# Reading the interface of a minibinder for cysteine dioxygenase

The binder covers a mixed surface on Streptomyces cysteine dioxygenase type I: an exposed strand, the loop after it, a cluster of arginines and the start of a nearby helix. The binder has 83 residues and meets this surface with a short strand and two helices. None of these binders has been made or assayed, so all structures and binding effects here are predictions.

Target sequence: MNSDSDLSIAGDILEVQHLLRPADPHPSTVAEFAGLARAVAADRALWAPLVRYDTTTRWYHRLRAVPPATGPGRAGTPRPGYEIWLLSWAPGQGSGRHDHGPSSGVLTVLEGELTEHTGRGTRTLGAGAQRVFAPGYVHEVVNDSLDGAVSLHLYHPGLTDMPMHSSQCSPTTRTPATA

Starting binder: SNFEIIMDLDTPEQVEILKKWGVDAIEQYRRTGIATEDLLNQQEELAKLAREYMERHGIDEEIKAILEDLEEVIEMVKRQLAQ

The two are predicted to dock like this:
């Protein structure tokens, strides 16, 4: 598995790739996840070359998927899994009204601005704005501006790690990278 | 600043999350002694939400206790960050 032909961007290669990322912490609290999202946002090399706009369907890309961690042979200290998604928003594109099931969400605006509608009202979010959503909170995000916008979405636990039956059965809560 | 925690304080499920996140933010500081701007932001937002909840719904003794602990650790974190 440790050959170049087996490498992937986010692979679990133990050998050399482990050495290249040995200090990657596994966050466990909301503050740690918000800090991680801010760190990724600040490093444009991680996301800016990937950004595309698609005026026919909202573009998204999963940057990272980390499963929950449990150690064998001892009572492990389970750590929640998480996912990080990159979304772009052409003018007028929106998420629709949705929630994130059992996941918390961290939304960070990278470029442009987005309008967020929540039970607490409407907010305009410019680059650098960060929002943390509790599990099950219903909101809608839309680009009401005339320019493109880019946002980073972190979910913990990750959307692919969640029970399939729970929460507020909104179809949009099952779409990856819905804000 | 540009940081906010969003939850629906009118549902019992969200109130339980508020309690959990409050305890987590308190324990994170008490266990590690590490002060960061991200932790302070979270603690201040959770304290704000606890106050808003009790203004709207009346005193909840568990949330009040969490708020008192949050206020204590917020002061410690602020002092650490200020050097």
């Amino acid at each position: 598995m440790n050959s170049d032909s087996d490498l992937s961007i986010a692979g679990d290669i133990l050998e050399v790739q482990h050495l290249l990322r040995p200090a990657d912490p596994h966050p466990s609290t909301v503050a740690e996840f918000a800090g991680l999202a801010r760190a990724v946002a600040a490093d444009r090399a991680l996301w800016a070359p990937l950004v595309r706009y698609d005026t026919t369907t909202r573009w998204y890309h999963r940057l990272r998927a980390v499963p929950p961690a449990t150690g064998p042979g001892r009572a492990g200290t389970p750590r929640p899994g998480y996912e990080i998604w990159l979304l772009s928003w052409a003018p007028g594109q929106g998420s629709g009204r949705h929630d994130h099931g059992p996941s918390s969400g961290v939304l960070t605006v990278l470029e442009g601005e987005l309008t967020e509608h929540t039970g607490r009202g409407t907010r305009t979010l410019g680059a650098g704005a960060q929002r943390v959503f509790a599990p099950g909170y219903v909101h809608e995000v839309v680009n009401d501006s005339l320019d493109g916008a880019v946002s980073l979405h972190l979910y913990h636990p990750g959307l692919t790690d969640m029970p399939m039956h729970s929460s507020q059965c909104s179809p949009t809560t099952r779409t990856p990278a819905t804000a | 600043s540009n940081f906010e925690i969003i939850m629906d304080l009118d549902t019992p499920e969200q109130v339980e999350i508020l309690k959990k996140w409050g305890v987590d933010a308190i324990e994170q500081y008490r266990r590690t002694g590490i002060a960061t701007e991200d932790l302070l932001n979270q603690q201040e937002e959770l304290a704000k939400l606890a106050r808003e909840y009790m203004e709207r719904h009346g005193i909840d003794e568990e949330i009040k206790a969490i708020l008192e602990d949050l206020e204590e650790v917020i002061e410690m974190v602020k002092r650490q960050l200020a050097q």

The binder's strand pairs with the target's backbone at Gln130, Val132 and Ala134. Its first helix sets Trp21 against a mostly nonpolar target patch, and its second passes over the target's Val30 and Ala31. Each design is built from, and compared with, the best one so far, which I call the baseline.

## The strand and the helix faces

The first design has tyrosine in place of Glu4 and methionine in place of Ile17, and it ranks lower than the starting binder. Met17 keeps the contacts with the target's Ala134 and Pro135. Tyr4 preserves the backbone pairing but cannot form glutamate's salt bridges to the target's Arg123 and Arg131, which is the likelier cost.

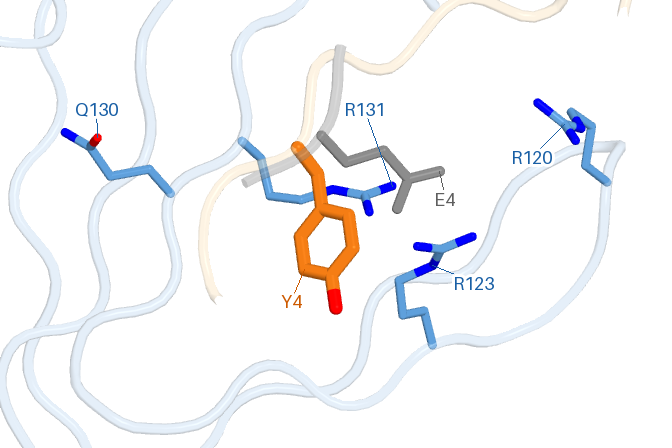
Tyrosine in place of Glu4, with the old side chain gray, the new one orange and the target's Arg120, Arg123, Gln130 and Arg131 blue. These views use one predicted model apiece and draw its polar contacts as dashes; the text goes by what most predictions agree on, which may be fewer bonds.

Tryptophan in place of Gln14, with lysine in place of Trp21, is predicted to be severely damaging. In the baseline, Gln14 hydrogen bonds to the backbone of the target's Pro135, and Trp21 lies against its Val30, Ser104, Val132, Ala134 and Pro135. The variant cannot be placed reliably. A charged, flexible lysine is probably a poor substitute for that broad ring, though either mutation may contribute.

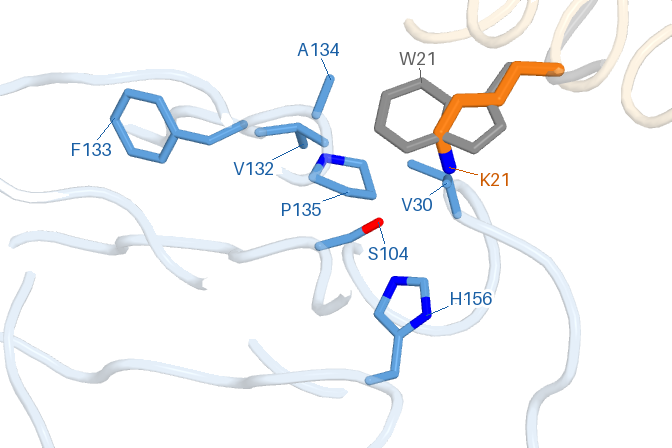
Lysine in place of Trp21, overlaid on the baseline pose near the target's Val30, Val132 and Pro135.

With phenylalanine in place of Met7 and methionine in place of Gln42, the design ranks far worse. Gln42 rests on the target's Val30 and Ala31 and hydrogen bonds to the latter's backbone, whereas Met42 only grazes Ala31 and Arg38. The binder shifts: position 7 moves from the target's Ala134 to Val132, and the binder's Asn2 loses its backbone bond to Gln130. Disturbed strand pairing may explain the drop.

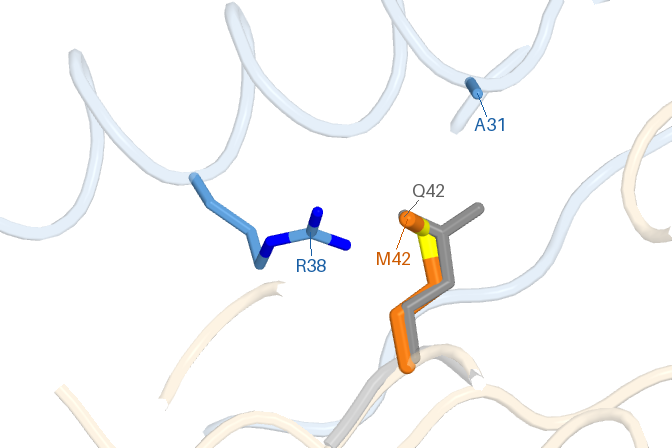
Methionine in place of Gln42 by the target's Ala31 and Arg38, with the old binder overlaid on the new pose.

Tryptophan in place of Glu4 and aspartate in place of Leu49 are together expected to reduce affinity sharply. No dependable bound model emerges. Tryptophan cannot keep Glu4's salt bridges. Leu49 has no consistent target contact, so any harm from aspartate may come from destabilizing the binder's own helix.

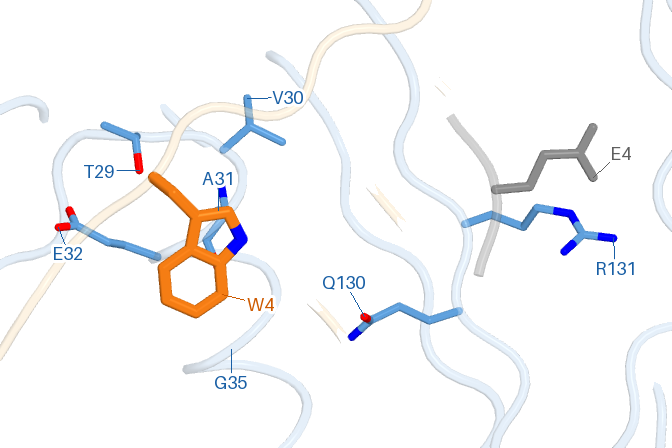
Tryptophan in place of Glu4, overlaid on the baseline pose, with target residues including Val30, Gln130 and Arg131.

A design with phenylalanine in place of both Asn2 and Gln42 ranks much lower. In the baseline, Asn2 touches the target's Ala129 and pairs with Gln130, while Gln42 meets the target's helix. The variant's position is too uncertain to show which ring, if either, fits badly.

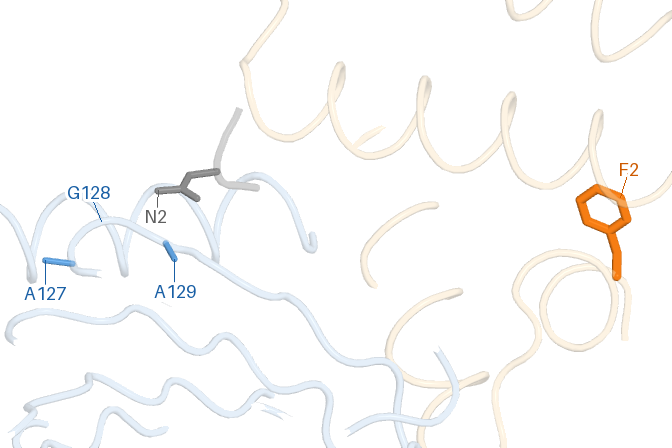
Phenylalanine in place of Asn2, overlaid on the baseline pose near the target's Ala127, Gly128 and Ala129.

Valine in place of Trp21, paired with serine in place of Gln28, is predicted to be highly damaging. There is no trustworthy pose, but both side chains shrink. Valine is nonpolar yet probably too small to cover tryptophan's patch, and serine may not reach the target's Thr29, to which Gln28 hydrogen bonds.

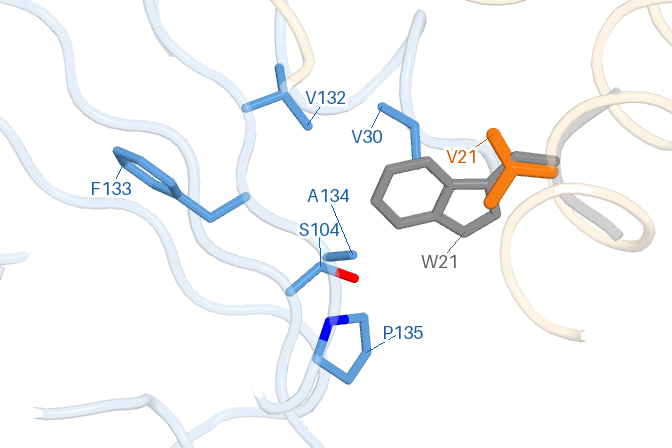
Valine in place of Trp21, overlaid on the baseline pose near the target's Val30, Ser104 and Val132.

Combining tyrosine in place of Glu4 with glutamate in place of Lys48 gives a design that ranks worse. Neither residue at position 48 makes a steady target contact. Tyr4 hydrogen bonds to the target's Arg123 and lies against it and Arg131, but these neutral contacts seem not to replace the salt bridges. The binder's Gln14 and Ile17 also lose contacts with the target's Pro135 and Ala134, respectively.

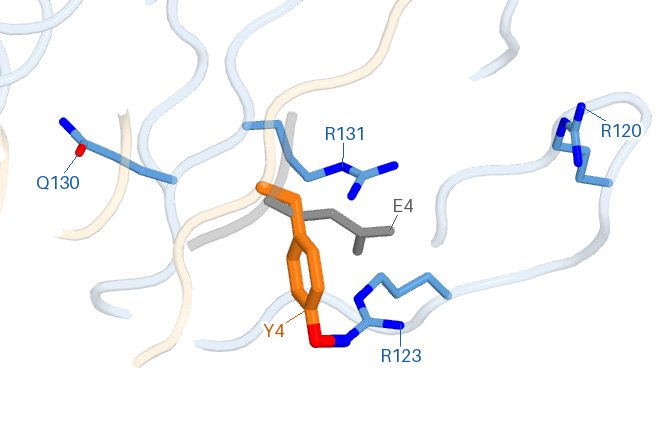
Tyrosine in place of Glu4 among the target's Arg120, Arg123, Gln130 and Arg131.

Lysine in place of Trp21 plus valine in place of Gln42 is expected to reduce affinity. Both original residues touch the target's Val30 and its neighbors. Neither replacement holds a consistent contact, and the binder sits in a different pose. That makes the design a poor guide to how either side chain would suit the original site.

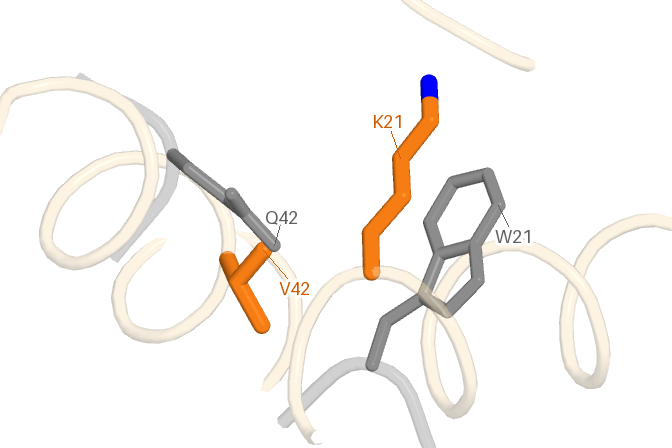
Lysine in place of Trp21 and valine in place of Gln42, with the old binder overlaid on the new pose and no target residue near enough to draw.

## The strand's tip and the start of the target helix

The design with tyrosine in place of Asn2 and phenylalanine in place of Gln42 ranks far lower. Like the double phenylalanine design, it yields no reliable complex, so the fate of the contacts at the target's Ala129 and Ala31 is unknown. Both designs combine Phe42 with a ring at position 2, which leaves the two effects unseparated.

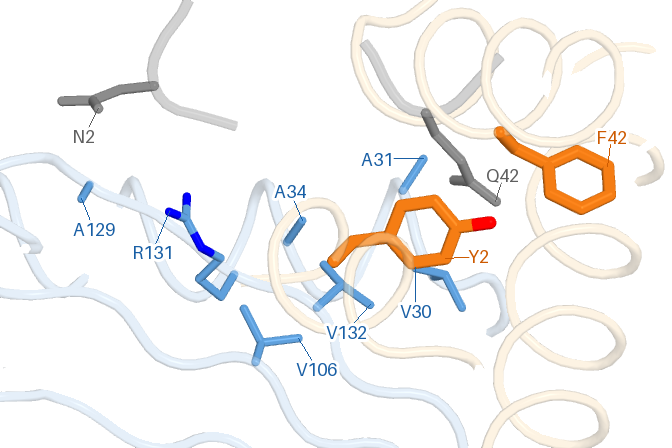
Tyrosine in place of Asn2 and phenylalanine in place of Gln42, overlaid on the baseline pose with the target's Val30, Ala31 and Ala129.

Histidine in place of Phe3, together with valine in place of Gln28, is predicted to be damaging. Phe3 lies against the target's Gln130 and Val132, while His3 gains a hydrogen bond to Gln130 and loses Val132. Val28 still touches the target's Thr29, but its side chain cannot hydrogen bond. Either the lost nonpolar contact or the lost polar one could be responsible.

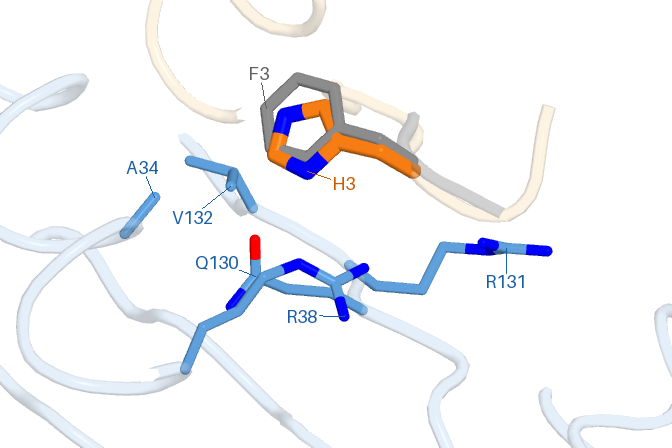
Histidine in place of Phe3 near the target's Arg38, Gln130 and Val132.

Serine in place of Asn2 with glutamate in place of Gln42 ranks much worse. Ser2 merely brushes the target's Gln130, and the binder's Phe3 and Glu4 also lose their hold on that residue, suggesting that the strand's end frays. Glu42 keeps a modelled contact with the target's Ala31 but leaves Val30, and it brings a charge to a largely nonpolar spot.

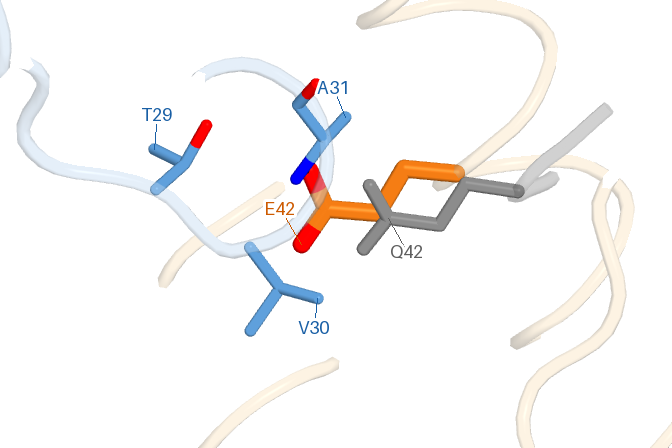
Glutamate in place of Gln42 beside the target's Thr29, Val30 and Ala31.

## The strand pairing and its flanking contacts

With glutamate in place of Ile6 and phenylalanine in place of Ile17, the design ranks lower. Ile6 lies on the target's Arg131, Phe133 and Tyr137 and pairs with the backbone of Val132 and Ala134. In a shifted pose, Glu6 forms a salt bridge to Arg123 but gives up that pairing and the aromatic contacts. Phe17 spreads across the target patch from Val30 to Pro135, apparently without offsetting the disruption.

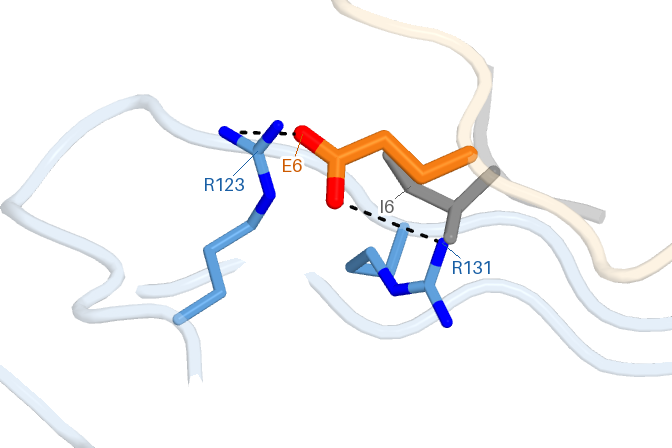
Glutamate in place of Ile6 by the target's Arg123 and Arg131, with the old binder overlaid on the new pose.

Phenylalanine in place of Glu4 and arginine in place of Met7 are expected to reduce affinity greatly. The bound arrangement is uncertain, so the explanation rests on chemistry. Removing an acid and adding a base plausibly makes this stretch of the binder a poorer match for the target's arginines.

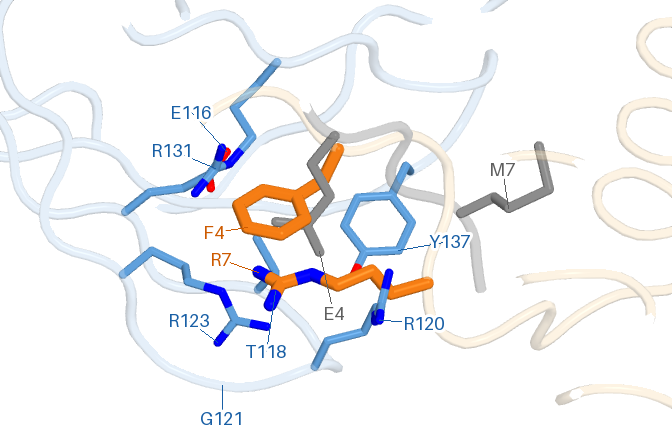
Phenylalanine in place of Glu4 and arginine in place of Met7, overlaid on the baseline pose near the target's Arg120, Arg123 and Arg131.

Asparagine in place of Phe3, alongside tyrosine in place of Gln28, ranks worse. Position 3 moves from the target's Gln130 and Val132 to Arg38, and position 28 from its Thr29 to Glu32. The binder slides, so that its Ile6 now pairs with the target's Gln130 and its Glu4 loses the bridge to Arg123. One or both original residues may help hold the strand in register.

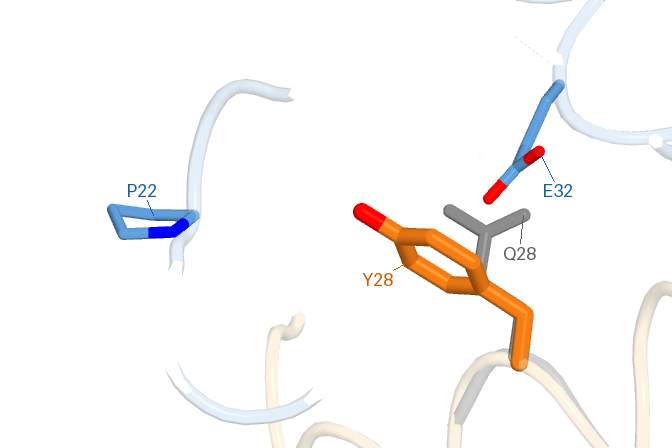
Tyrosine in place of Gln28 near the target's Pro22 and Glu32, with the old binder overlaid on the new pose.

A design carrying glutamate in place of Ile6 and valine in place of Gln42 ranks far lower. It has no credible pose to inspect. As in the other Glu6 design, a charge replaces a nonpolar side chain beside the target's Phe133 and Tyr137. That is a plausible cost, although valine's share cannot be separated.

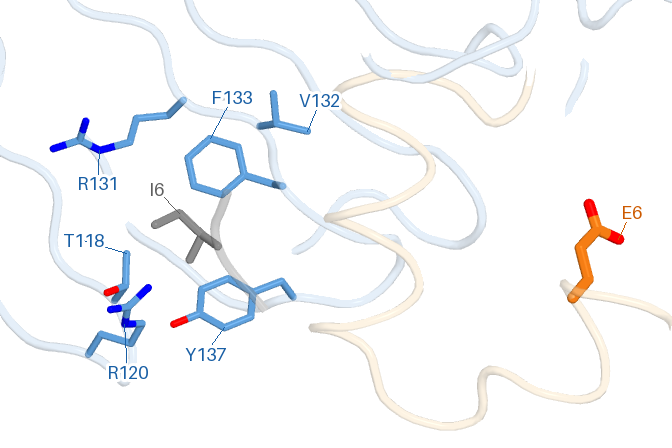
Glutamate in place of Ile6, overlaid on the baseline pose near the target's Arg131, Phe133 and Tyr137.

Tyrosine in place of Glu4 with isoleucine in place of Gln14 is predicted to be very damaging. The complex cannot be modelled with confidence. Tyrosine lacks the charge for the salt bridges, and isoleucine's side chain cannot hydrogen bond to the target's Pro135 backbone, so the two losses may compound. The starting binder remains the baseline.

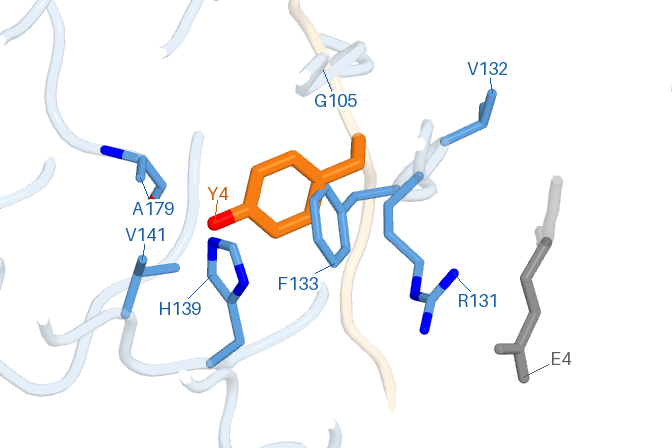
Tyrosine in place of Glu4, overlaid on the baseline pose, with target residues including Arg131, Val132 and Phe133.

Leucine in place of Ile6 with tyrosine in place of Gln42 is expected to enhance affinity greatly, and both mutations enter the baseline. Leu6 keeps the backbone pairing and the contacts with the target's Arg131, Phe133 and Tyr137. Tyr42 rests on the target's Val30 and Ala31 without glutamine's hydrogen bond. Better nonpolar fit is possible, but the contacts neither explain the gain nor assign it to one mutation.

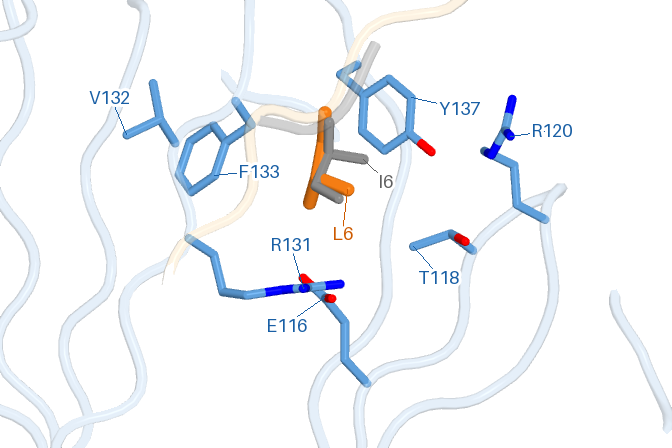
Leucine in place of Ile6 beside the target's Arg131, Phe133 and Tyr137.

On that baseline, phenylalanine in place of Ile17 and valine in place of Tyr42 are predicted to be strongly advantageous, and both are kept. Val42 still touches the target's Val30 and Ala31, and the binder's Leu39 now reaches Ala31, perhaps because a smaller neighbor lets the helix settle. Phe17 keeps the target's Pro135 but not Ala134, while the binder's Gln14 moves its hydrogen bond to the backbone of Gly136. Phe17 and Val42 each appear in lower-ranked designs above, so their value probably depends on the accompanying residues.

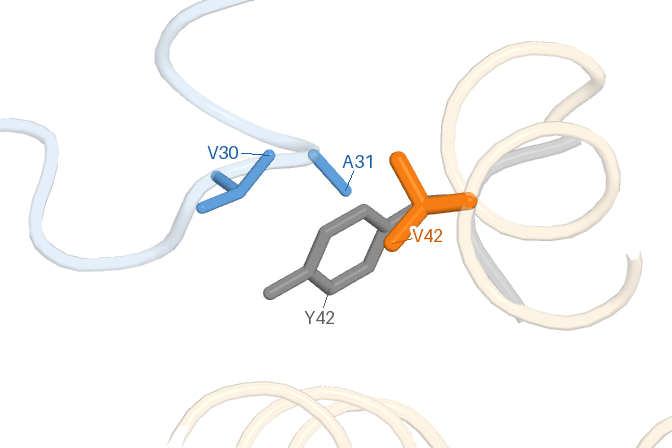
Valine in place of Tyr42 against the target's Val30 and Ala31.

## The whole interface

The best design overall carries Leu6, Phe17 and Val42. It ranks far higher than the starting binder, and its interface is predicted with confidence.

Final binder: SNFEILMDLDTPEQVEFLKKWGVDAIEQYRRTGIATEDLLNVQEELAKLAREYMERHGIDEEIKAILEDLEEVIEMVKRQLAQ

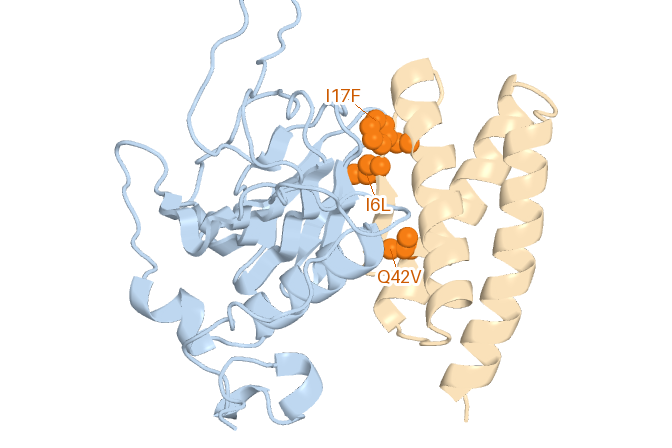
The final complex, with the target pale blue, the binder pale orange and the side chains that differ from the start as orange spheres.

Because the mutations all come in pairs, preferences at single positions are inferences. Along the binder's strand, the predictions favor intact backbone pairing with the target's Gln130, Val132 and Ala134. That pairing is accompanied by asparagine at position 2, phenylalanine at 3 and an acid at 4 facing the target's Arg123 and Arg131. Position 6 suits a nonpolar side chain such as leucine against the target's Phe133 and Tyr137.

On the binder's helices, the predictions favor tryptophan at 21 over the nonpolar patch and hydrogen bonding glutamines at 14 and 28. With Leu6 present, they also favor phenylalanine at 17 on the target's Pro135, together with a compact valine at 42 on its Val30 and Ala31. The binder's Asp38 and Glu52 form salt bridges to the target's Arg38 and Arg120, though neither is varied here.

The predictions argue against aromatic rings at binder positions 2 and 4, polar replacements at 3, a charge at 6, and a small or charged residue at 21. They also disfavor combinations that pull the strand out of register, even when new contacts appear elsewhere.